Engineer: The target is an AraC effector-binding domain-containing protein from Macrococcus, and the binder is a nanobody. Both are numbered sequentially along the chains shown.

Target: MRGGRIVNYHEVSVEAITLVGECVHYETASEARRSIQSYWQDFKARGKAEALESYRNQQIDGFVGVLIPKPNDRLDYMIAVSSDQDPVEFETRKLPAGRYLIFEAEGPLPFKLREVMDAIHHDFLPKSSYNLREAPIMEHYPSGDTQSADYLSEIWIPVE

Starting nanobody: QVQLQESGGGLVAAGGSLRLSCAASGNIRRLAVIGWYRQAPGKERELVASIVRAGITNYADSVKGRFTISRDNAKNTVYLAMASLKPEDTAVYYCAAIGTKKNVEDVDNPNAYDYWGQGTQVTVSS

The predicted pose of the binder on its target:
């Protein structure tokens, strides 16, 4: 069997980010993987996506999903936008300036994003010389048809 | 295939301002990176500013605080607003872009860019 899959990425230095959004807590990463798509659907159905977008600044275009590891295989997940505001109806999280590898995932959600995420962790990172920073992994979701074969989402891996 | 066309260059006095425009023939939301490079006579091309698909911007140290890159997706246009211009900013300015499905280890490396405009001259008089 041949080695790992090919993933496309580019390296970017990013200024400090203030994120505004809603956070949910999962007991395991496995539960999160099963539940995140339904959470997005519920988030949109509650009108939260429109409310959140009204606070977005110009630093990051669109929405991000923020994967925050916790002890004992727990995971917090945050649907967020970059913002200069601190609205009472949402939580605020500040991320320091740093470098990211931005991997492209072309294809329908959630399958293609999951496939690229798995390839990053299973195939790319073990073979790379990059050192991970202690910062959350971010998923970038531009507007568009998420079921399209040419939908472009991104995974942001924090590196030193 | 994407074509890039710069406009807005010219002659300006030191301390002045200019805004460059880069019109793209295709959907700029499909481009991984769009940036401005400049080349002064006898010098290598250098990155001035870039904007990635997600909207994150990056600037050369020599222009931070004076130049602003921005994007209008509806008009398929990227802008470079230049303020407090210095004679050292005199150069040909190029719009450049990186397409999708490409591994790029360094977006500051001009060899990573797939598409280039023809360039527009900016001359800053002392």
């Amino acid at each position: 069997m041949r080695g790992g899959r090919i993933v496309n990425y580019h390296e970017v230095s990013v200024e400090a980010i203030t994120l505004v959004g809603e956070c949910v807590h999962y007991e395991t990463a496995s539960e999160a993987r099963r539940s995140i798509q339904s959470y997005w659907q519920d988030f949109k159905a509650r009108g939260k996506a429109e409310a959140l977008e009204s606070y977005r600044n110009q630093q990051i275009d669109g929405f991000v999903g923020v994967l925050i590891p916790k002890p004992n295989d727990r995971l917090d997940y945050m649907i967020a936008v970059s913002s200069d505001q601190d609205p009472v109806e949402f939580e605020t999280r500040k991320l320091p300036a740093g470098r990211y590898l931005i991997f492209e995932a072309e294809g329908p959600l959630p399958f293609k994003l999951r496939e690229v995420m798995d390839a990053i962790h299973h195939d790319f990172l073990p073979k790379s010389s990059y050192n991970l920073r202690e910062a959350p992994i971010m998923e970038h979701y531009p507007s568009g048809d998420t079921q399209s074969a040419d939908y472009l989402s991104e995974i942001w891996i924090p590196v030193e | 295939q994407v074509q890039l066309q710069e406009s807005g260059g010219g002659l300006v006095a030191a301390g002045g301002s200019l805004r460059l425009s880069c019109a793209a023939s295709g959907n700029i939301r499909r481009l991984a990176v769009i940036g401005w490079y400049r080349q002064a006579p006898g010098k290598e091309r250098e990155l001035v500013a870039s904007i990635v698909r997600a909207g994150i911007t990056n600037y050369a140290d020599s222009v931070k605080g004076r130049f602003t890159i921005s994007r209008d997706n509806a008009k398929n246009t990227v802008y470079l607003a230049m303020a407090s211009l210095k004679p050292e900013d005199t150069a040909v300015y190029y719009c450049a872009a990186i397409g999708t499905k490409k591994n790029v280890e360094d977006v500051d490396n001009p060899n990573a860019y797939d598409y280039w405009g023809q360039g527009t001259q900016v001359t800053v008089s002392s």

Every structure and every verdict on binding here is computed by a model; none is measured. The first step puts lysine in place of Arg30, in CDR1. What happens?

Analyst: Predicted binding is reduced, so the starting design remains the working design. Arg30 forms a salt bridge with the target's Glu106, hydrogen-bonds through its side chain to the backbone of Asp150, and rests against Leu152. With lysine the model finds no placement it trusts. Lysine keeps the positive charge, so the likely loss is arginine's larger, flatter group, which can hold several partners at once.

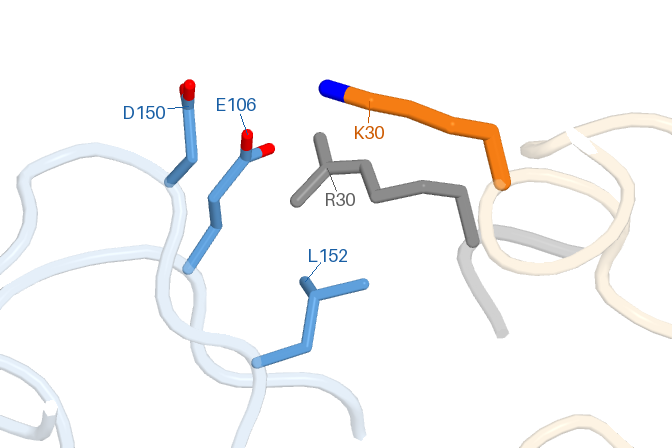
Lysine in place of Arg30, with the old side chain in gray, the new one in orange and the target's Glu106, Asp150 and Leu152 in blue. The close-ups each come from a single predicted structure, whose polar contacts are dashed; the text follows the consensus of the predictions, so the two can differ.

Engineer: Next, isoleucine in place of Val52, in CDR2.

Analyst: By the model, this variant is much more likely to bind, and it becomes the working design. Val52 sits against the target's Val12. Ile52 is placed against Trp156 instead, while the binder's Val107 moves onto Val12. A plausible reason is size: isoleucine is slightly larger and just as greasy, which suits a hydrophobic patch.

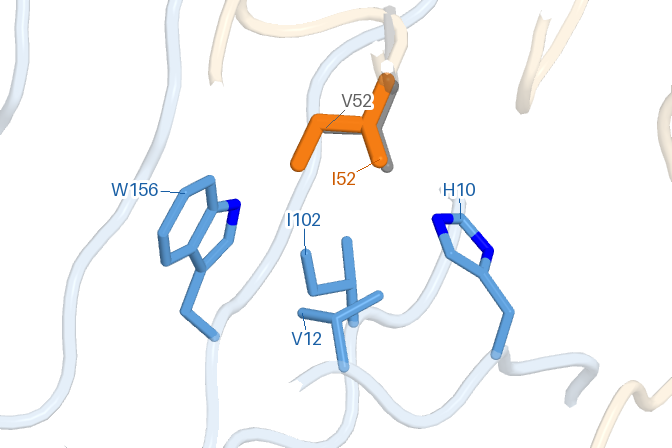
Isoleucine in place of Val52, shown with the target's His10, Val12, Ile102 and Trp156.

Engineer: Keeping Ile52, the next mutation is isoleucine in place of Thr100, in CDR3.

Analyst: Predicted affinity falls sharply, and the working design stays as it was. Thr100 only grazes the target's Glu104 and Leu152, whereas Ile100 packs against both. Next door, Lys101 loses its backbone hydrogen bond to Glu104. That loss may contribute, but the contacts don't account for so large a drop.

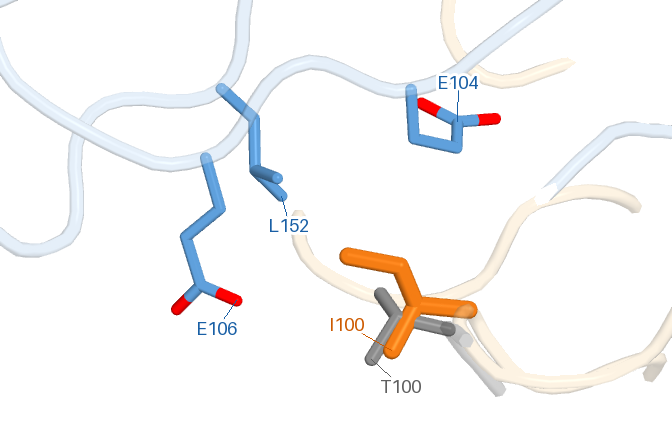
Isoleucine in place of Thr100, shown with the target's Glu104, Glu106 and Leu152.

Engineer: Now three CDR3 mutations together: tyrosine in place of Lys101, serine in place of Asn103 and lysine in place of Glu105.

Analyst: The trio is predicted to be harmful, and it is not carried forward. Tyr101 gains broad packing on the target's Asn8, Tyr9, His10, Ile102 and Glu104, but Lys101's salt bridge with Glu106 is gone. Ser103 still touches Tyr9 without Asn103's hydrogen bond to its backbone. Residue 105 is peripheral before and after. Elsewhere, Ile52 leaves Trp156, Val107 leaves Val12, and Val104 loses its backbone pairing with Tyr9. The new packing probably costs more than it brings, though no single mutation can be blamed.

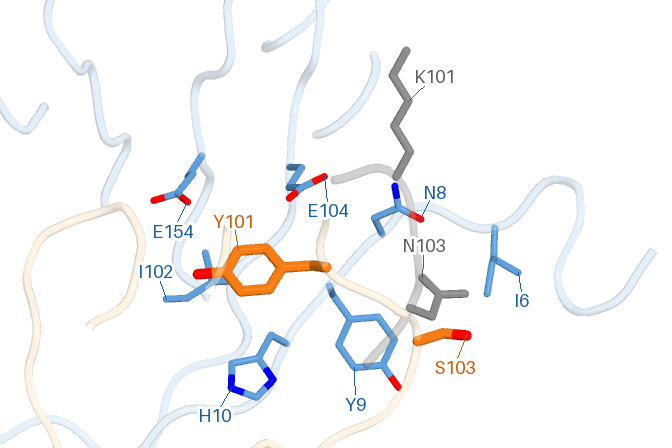
Tyrosine in place of Lys101 and serine in place of Asn103, with the old binder laid onto the new pose, near the target's Asn8, Tyr9, His10 and Glu104.

Engineer: The next step combines asparagine in place of Ala54, serine in place of Ile56 and leucine in place of Asn103.

Analyst: Predicted binding is strongly reduced; the working design is kept. Ala54 pairs backbone to backbone with the target's Asp61 and nestles against His140 and Trp156. Ile56 packs on Val14, Ile17, Gln59, Ile60 and Trp156, and Asn103 holds Tyr9. None of the replacements gets a reliable position. Small, polar serine is probably a poor substitute for isoleucine in such greasy surroundings, but the three effects can't be separated.

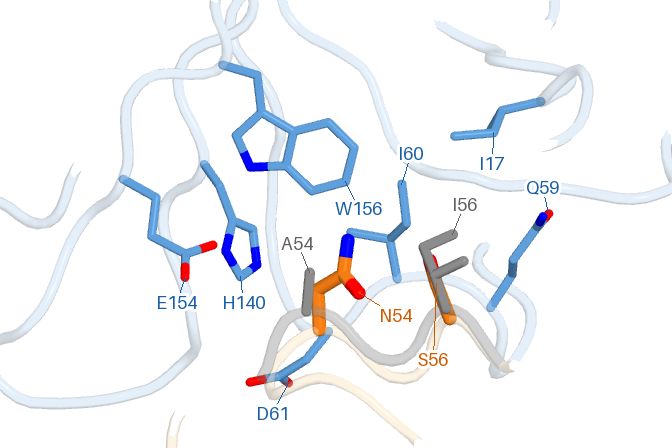
Asparagine in place of Ala54 and serine in place of Ile56, laid onto the earlier design's pose, near the target's Gln59, Asp61, His140 and Trp156.

Engineer: What about lysine in place of Arg53, arginine in place of Lys102 and lysine in place of Glu105?

Analyst: This variant is much less likely to bind, by the model, and it is dropped. Arg53 makes salt bridges with the target's Glu104 and Glu154 and packs on both. Lys102 and Glu105 lie at the edge, with only glancing contacts. The variant has no dependable pose to compare. Lysine could still attract the two glutamates, but it offers less surface and fewer hydrogen bonds than arginine; that may matter here, although the other two mutations muddy the picture.

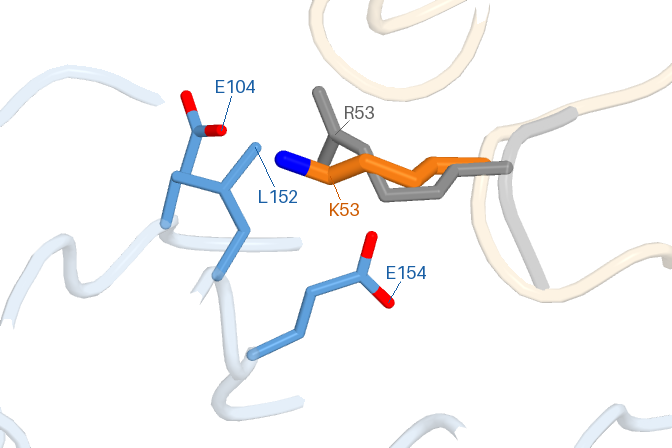
Lysine in place of Arg53, shown with the target's Glu104, Leu152 and Glu154.

Engineer: The following step has threonine in place of Val33, leucine in place of Lys102 and alanine in place of Val104.

Analyst: Predicted affinity falls by a large margin, so the working design stands. Val33 has no lasting contact with the target, and Lys102 merely brushes Asn8 and Tyr9. Val104 is the busy one: its backbone pairs with Tyr9 and Glu11, and it packs on His10. Alanine offers less surface to His10, a possible weakness, but the model gives no clear pose and the mutations came together.

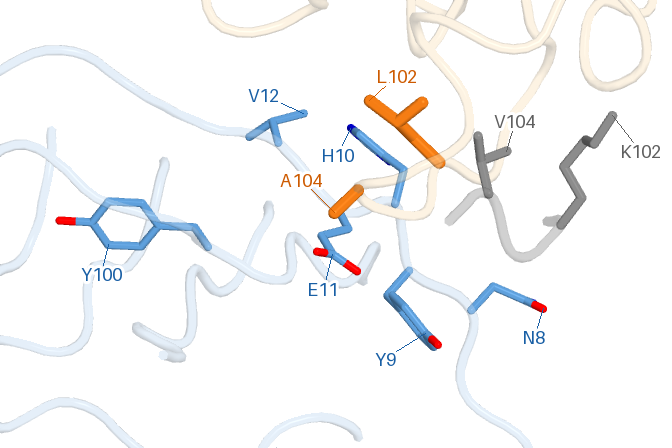
Leucine in place of Lys102 and alanine in place of Val104, laid onto the earlier design's pose, near the target's Tyr9, His10 and Glu11.

Engineer: Now a single mutation, glycine in place of Ala54.

Analyst: It is predicted to be very harmful, and Ala54 stays. This residue pairs with Asp61 through its backbone while its small side chain touches the target's His140 and Trp156. Glycine has no side chain to make that contact and leaves the loop freer to move, which may be why the model no longer places the binder with confidence.

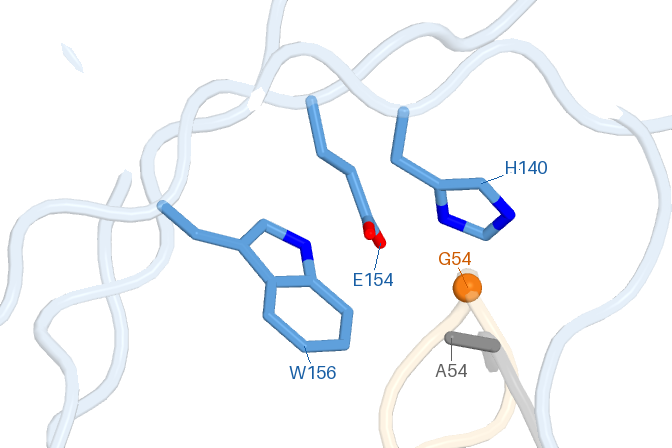
Glycine in place of Ala54, shown with the target's His140, Glu154 and Trp156.

Engineer: Next come arginine in place of Gly99, histidine in place of Asn103 and proline in place of Val104.

Analyst: The model strongly disfavors this set, and the working design is unchanged. Gly99 has only a slight contact with Glu104, while Asn103 and Val104 both hold the target's Tyr9, and Val104 also pairs with Glu11. All of this is lost to an uncertain pose. Proline's ring restricts the backbone and its hydrogen bonding, so it is a likely problem at 104, though not a proven one.

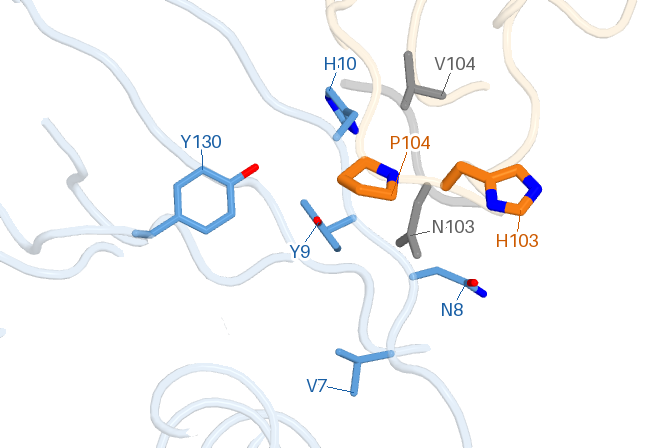
Proline in place of Val104 and histidine in place of Asn103, shown with the target's Val7, Asn8, Tyr9, His10 and Tyr130.

Engineer: Then threonine in place of Ile34, proline in place of Glu105 and threonine in place of Val107.

Analyst: Predicted binding is reduced, and the set is set aside. Residue 34 has no steady target contact either way, and residue 105 stays marginal. Thr107 trades packing on the target's Val12 for packing on His10 and a side-chain hydrogen bond to the backbone of Glu11. Meanwhile Lys101 loses both its backbone bond to Glu104 and its salt bridge with Glu106. Threonine is probably too polar to replace valine beside Val12, but the shared result leaves that open.

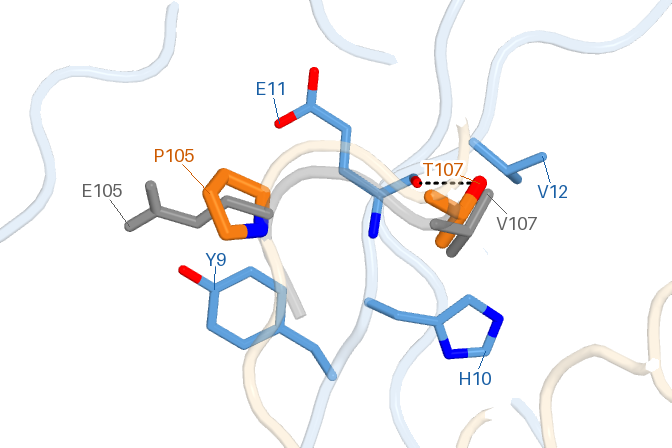
Threonine in place of Val107 and proline in place of Glu105, shown with the target's Tyr9, His10, Glu11 and Val12.

Engineer: The next step tests tyrosine in place of Lys101 by itself.

Analyst: It is less likely to bind, by the model, so Lys101 remains. Tyr101 packs on the target's Asn8, Tyr9, His10, Ile102 and Glu104 and hydrogen-bonds to Glu154, but the salt bridge with Glu106 disappears. Its neighbors suffer too: Asn103 and Val104 lose their hydrogen bonds to Tyr9, and Val104 leaves His10. In this setting, the bulky ring probably disturbs more than it adds.

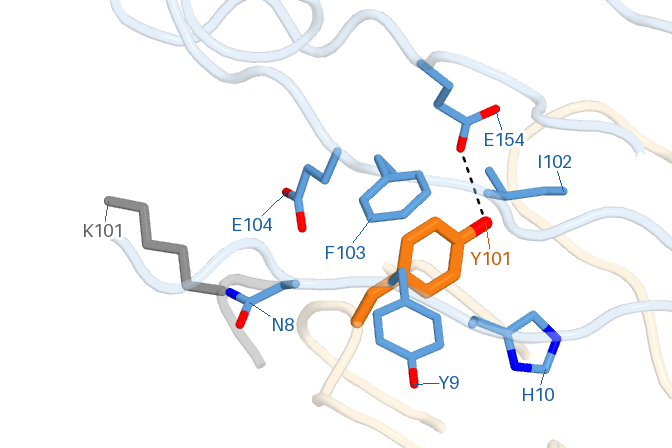
Tyrosine in place of Lys101, with the old binder laid onto the new pose, near the target's Asn8, Tyr9, His10, Glu104 and Glu154.

Engineer: Now isoleucine in place of Thr100, serine in place of Asn103 and lysine in place of Glu105, all at once.

Analyst: Predicted affinity rises strongly, and this triple variant is the new working design. Ile100 packs on the target's Glu104 and Leu152. Ser103 keeps its side-chain bond to the Tyr9 backbone and adds one to Asn8, a polar partner that plausibly suits a small hydroxyl. Lys105 remains peripheral. Arg53 gains a bond to the Leu152 backbone, Gly99 gains a backbone bond to His10, and Lys101's backbone switches from Glu104 to Asn8; Arg30 loses its bond to the Asp150 backbone. Since Ile100 alone did badly, the benefit depends on the combination.

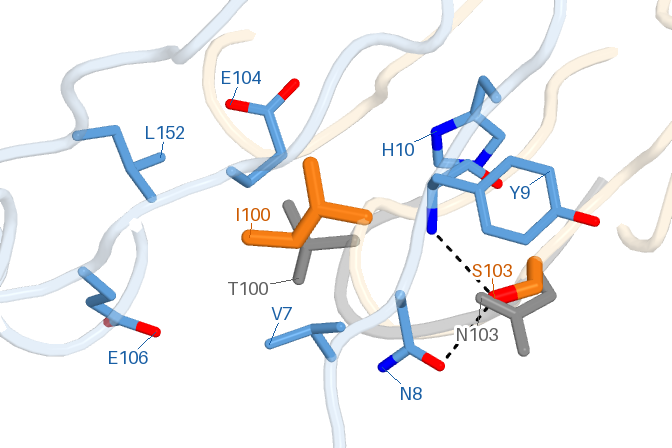
Serine in place of Asn103 and isoleucine in place of Thr100, shown with the target's Asn8, Tyr9, Glu104 and Leu152.

Engineer: On that design, what does serine in place of Gly99 do?

Analyst: Predicted binding is essentially unchanged, and the mutation is not adopted. Residue 99 keeps its backbone hydrogen bond to the target's His10, while Ala54 loses its contact with His140. The bond at 99 comes from the backbone, so a small new side chain probably matters little.

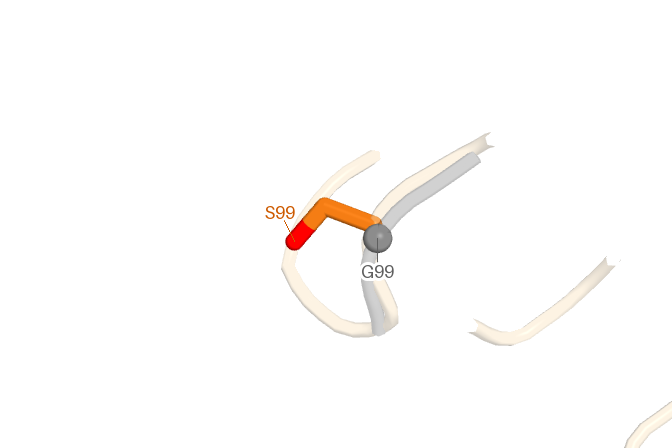
Serine in place of Gly99, with no target residue close enough to be drawn.

Engineer: Next, asparagine in place of Arg29, serine in place of Gly99 and tyrosine in place of Lys101.

Analyst: Together they are predicted to be helpful, and they enter the working design. Tyr101 keeps the backbone bond to the target's Asn8 and replaces the salt bridge with Glu106 by a hydrogen bond and packing. Tyrosine's hydroxyl can plausibly serve an acidic partner without a charge of its own. Arg30 now engages Asp150 through both a salt bridge and its backbone, and Arg53 packs on Glu104. Residue 29 barely reaches Leu152 before or after, and Ser99 has no steady contact. Credit can't be divided: Ser99 alone was neutral, and Tyr101 alone did poorly in an earlier design.

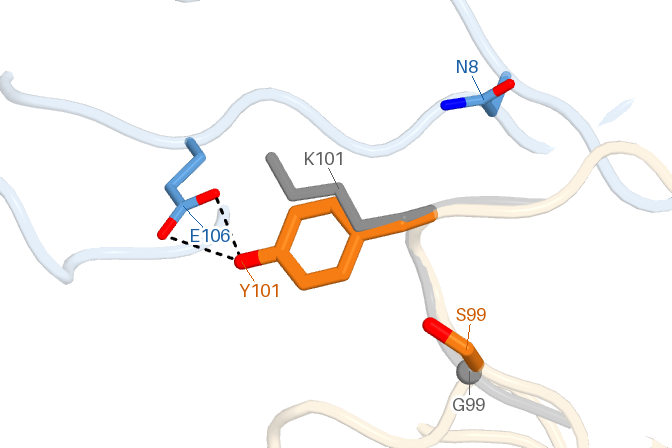
Tyrosine in place of Lys101 and serine in place of Gly99, shown with the target's Asn8 and Glu106.

Engineer: Then a return to asparagine in place of Ser103.

Analyst: Predicted affinity falls, so Ser103 is kept. Asn103 still bonds to the Tyr9 backbone and packs on Asn8 and Tyr9, but the hydrogen bond to Asn8 is lost, as is Arg53's packing on Glu104. The smaller serine probably fits this polar spot better.

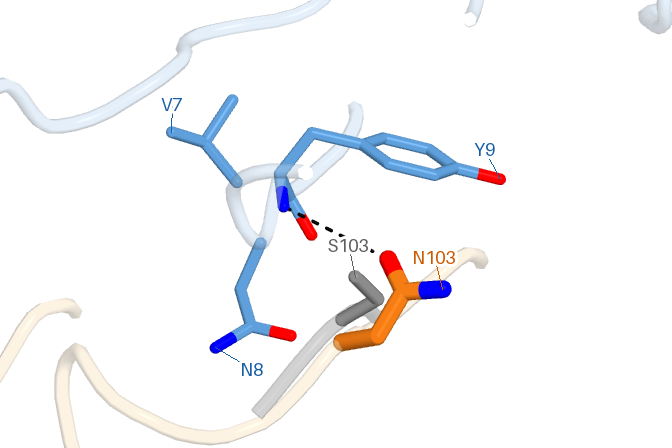
Asparagine in place of Ser103, shown with the target's Val7, Asn8 and Tyr9.

Engineer: What follows from threonine in place of Ala32, aspartate in place of Gly55 and tyrosine in place of Ser103?

Analyst: The combination is predicted to be very harmful, and none of it is retained. Ala32 packs on the target's His10, Gly55 skims Gln58 and Gln59, and Ser103 bonds to Asn8 and Tyr9. The variant has no trustworthy pose. A large ring at 103 is a likely source of crowding, but the other changes could contribute.

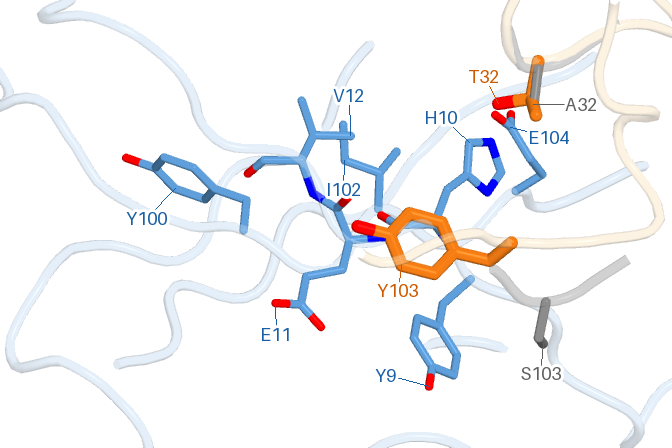
Tyrosine in place of Ser103 and threonine in place of Ala32, laid onto the earlier design's pose, near the target's Tyr9, His10 and Val12.

Engineer: And tyrosine in place of Ala32, tyrosine in place of Ala54 and arginine in place of Val107?

Analyst: By the model, binding becomes far less likely, and the working design holds. Ala32 touches His10, Ala54 pairs with Asp61 and sits on Trp156, and Val107 packs on Val12. No replacement is placed with confidence. Two bulky rings where alanines sat, plus a charge beside Val12, are plausible burdens, though their shares are unknown.

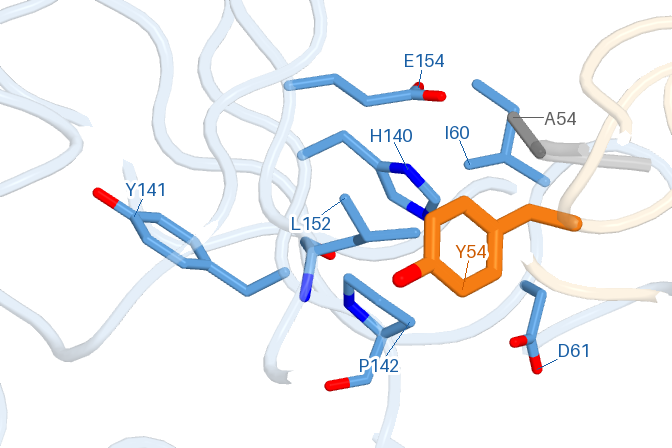
Tyrosine in place of Ala54, laid onto the earlier design's pose, near the target's Asp61, His140, Pro142 and Glu154.

Engineer: Next, aspartate in place of Arg30, serine in place of Lys102 and phenylalanine in place of Ser103.

Analyst: Predicted binding drops heavily, and the working design is untouched. Arg30 bridges the target's Glu106 and Asp150, Lys102 makes only light contacts, and Ser103 holds Asn8 and Tyr9. Aspartate would put a negative charge near two acids, a likely source of repulsion, while phenylalanine can't hydrogen-bond through its side chain. The pose is unreliable, so neither can be singled out.

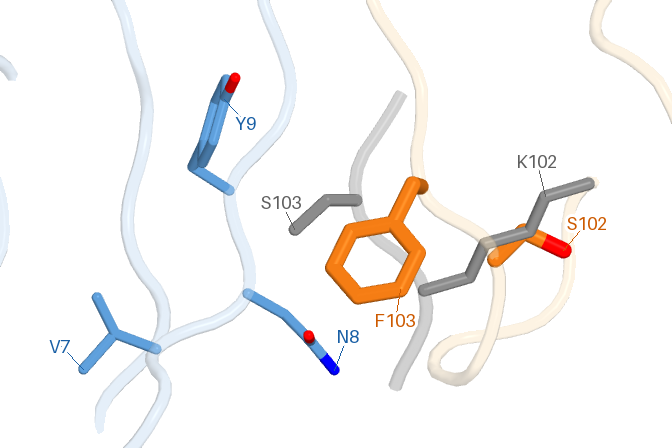
Phenylalanine in place of Ser103 and serine in place of Lys102, shown with the target's Val7, Asn8 and Tyr9.

Engineer: Which design is best overall, and what does it teach?

Analyst: The best is the one that gained Asn29, Ser99 and Tyr101 on top of Ile52, Ile100, Ser103 and Lys105. It is predicted to bind far better than the starting nanobody.

Final nanobody: QVQLQESGGGLVAAGGSLRLSCAASGNINRLAVIGWYRQAPGKERELVASIIRAGITNYADSVKGRFTISRDNAKNTVYLAMASLKPEDTAVYYCAAISIYKSVKDVDNPNAYDYWGQGTQVTVSS

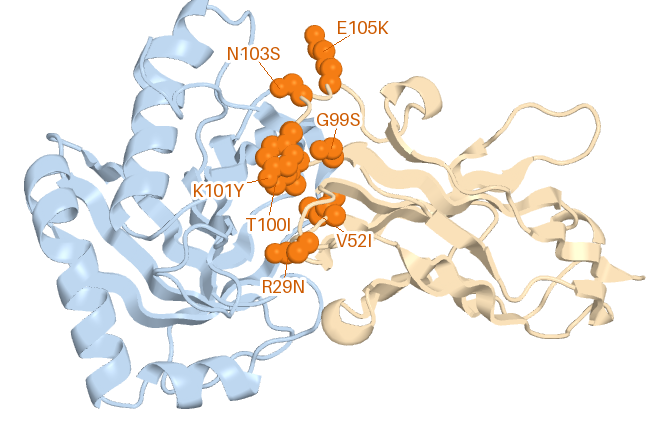
The whole final complex, with the target in pale blue, the binder in pale orange and the side chains that differ from the start as orange spheres.

Engineer: So what does this target want from a binder?

Analyst: The predictions favor arginines facing its acidic patch: Arg30 toward Glu106 and Asp150, Arg53 toward Glu104 and Glu154. Lysine alone does worse at 30; at 53 it was tried only in company.

They favor greasy side chains in CDR2, with Ile52 against Val12 and Trp156, and Ile56 against Val14 and Trp156. The gain at 52 is isolated; the case for 56 rests on one combined failure. Position 54 seems to need alanine: glycine alone fails, and asparagine and tyrosine fail within groups.

In CDR3, small, polar Ser103 suits Asn8 and Tyr9. Asparagine alone is worse there, and larger replacements fail in combinations. Val104 pairs along the target's strand, and Val107 covers Val12; their replacements fared badly, but always alongside other mutations. Ile100 and Tyr101 depend on context: each hurts alone in an earlier design, yet belongs to a successful set.

What to avoid, then, is probably negative charge near the acids, bulk at 32, 54 or 103, and proline at 104, all with the doubt that comes from grouped mutations.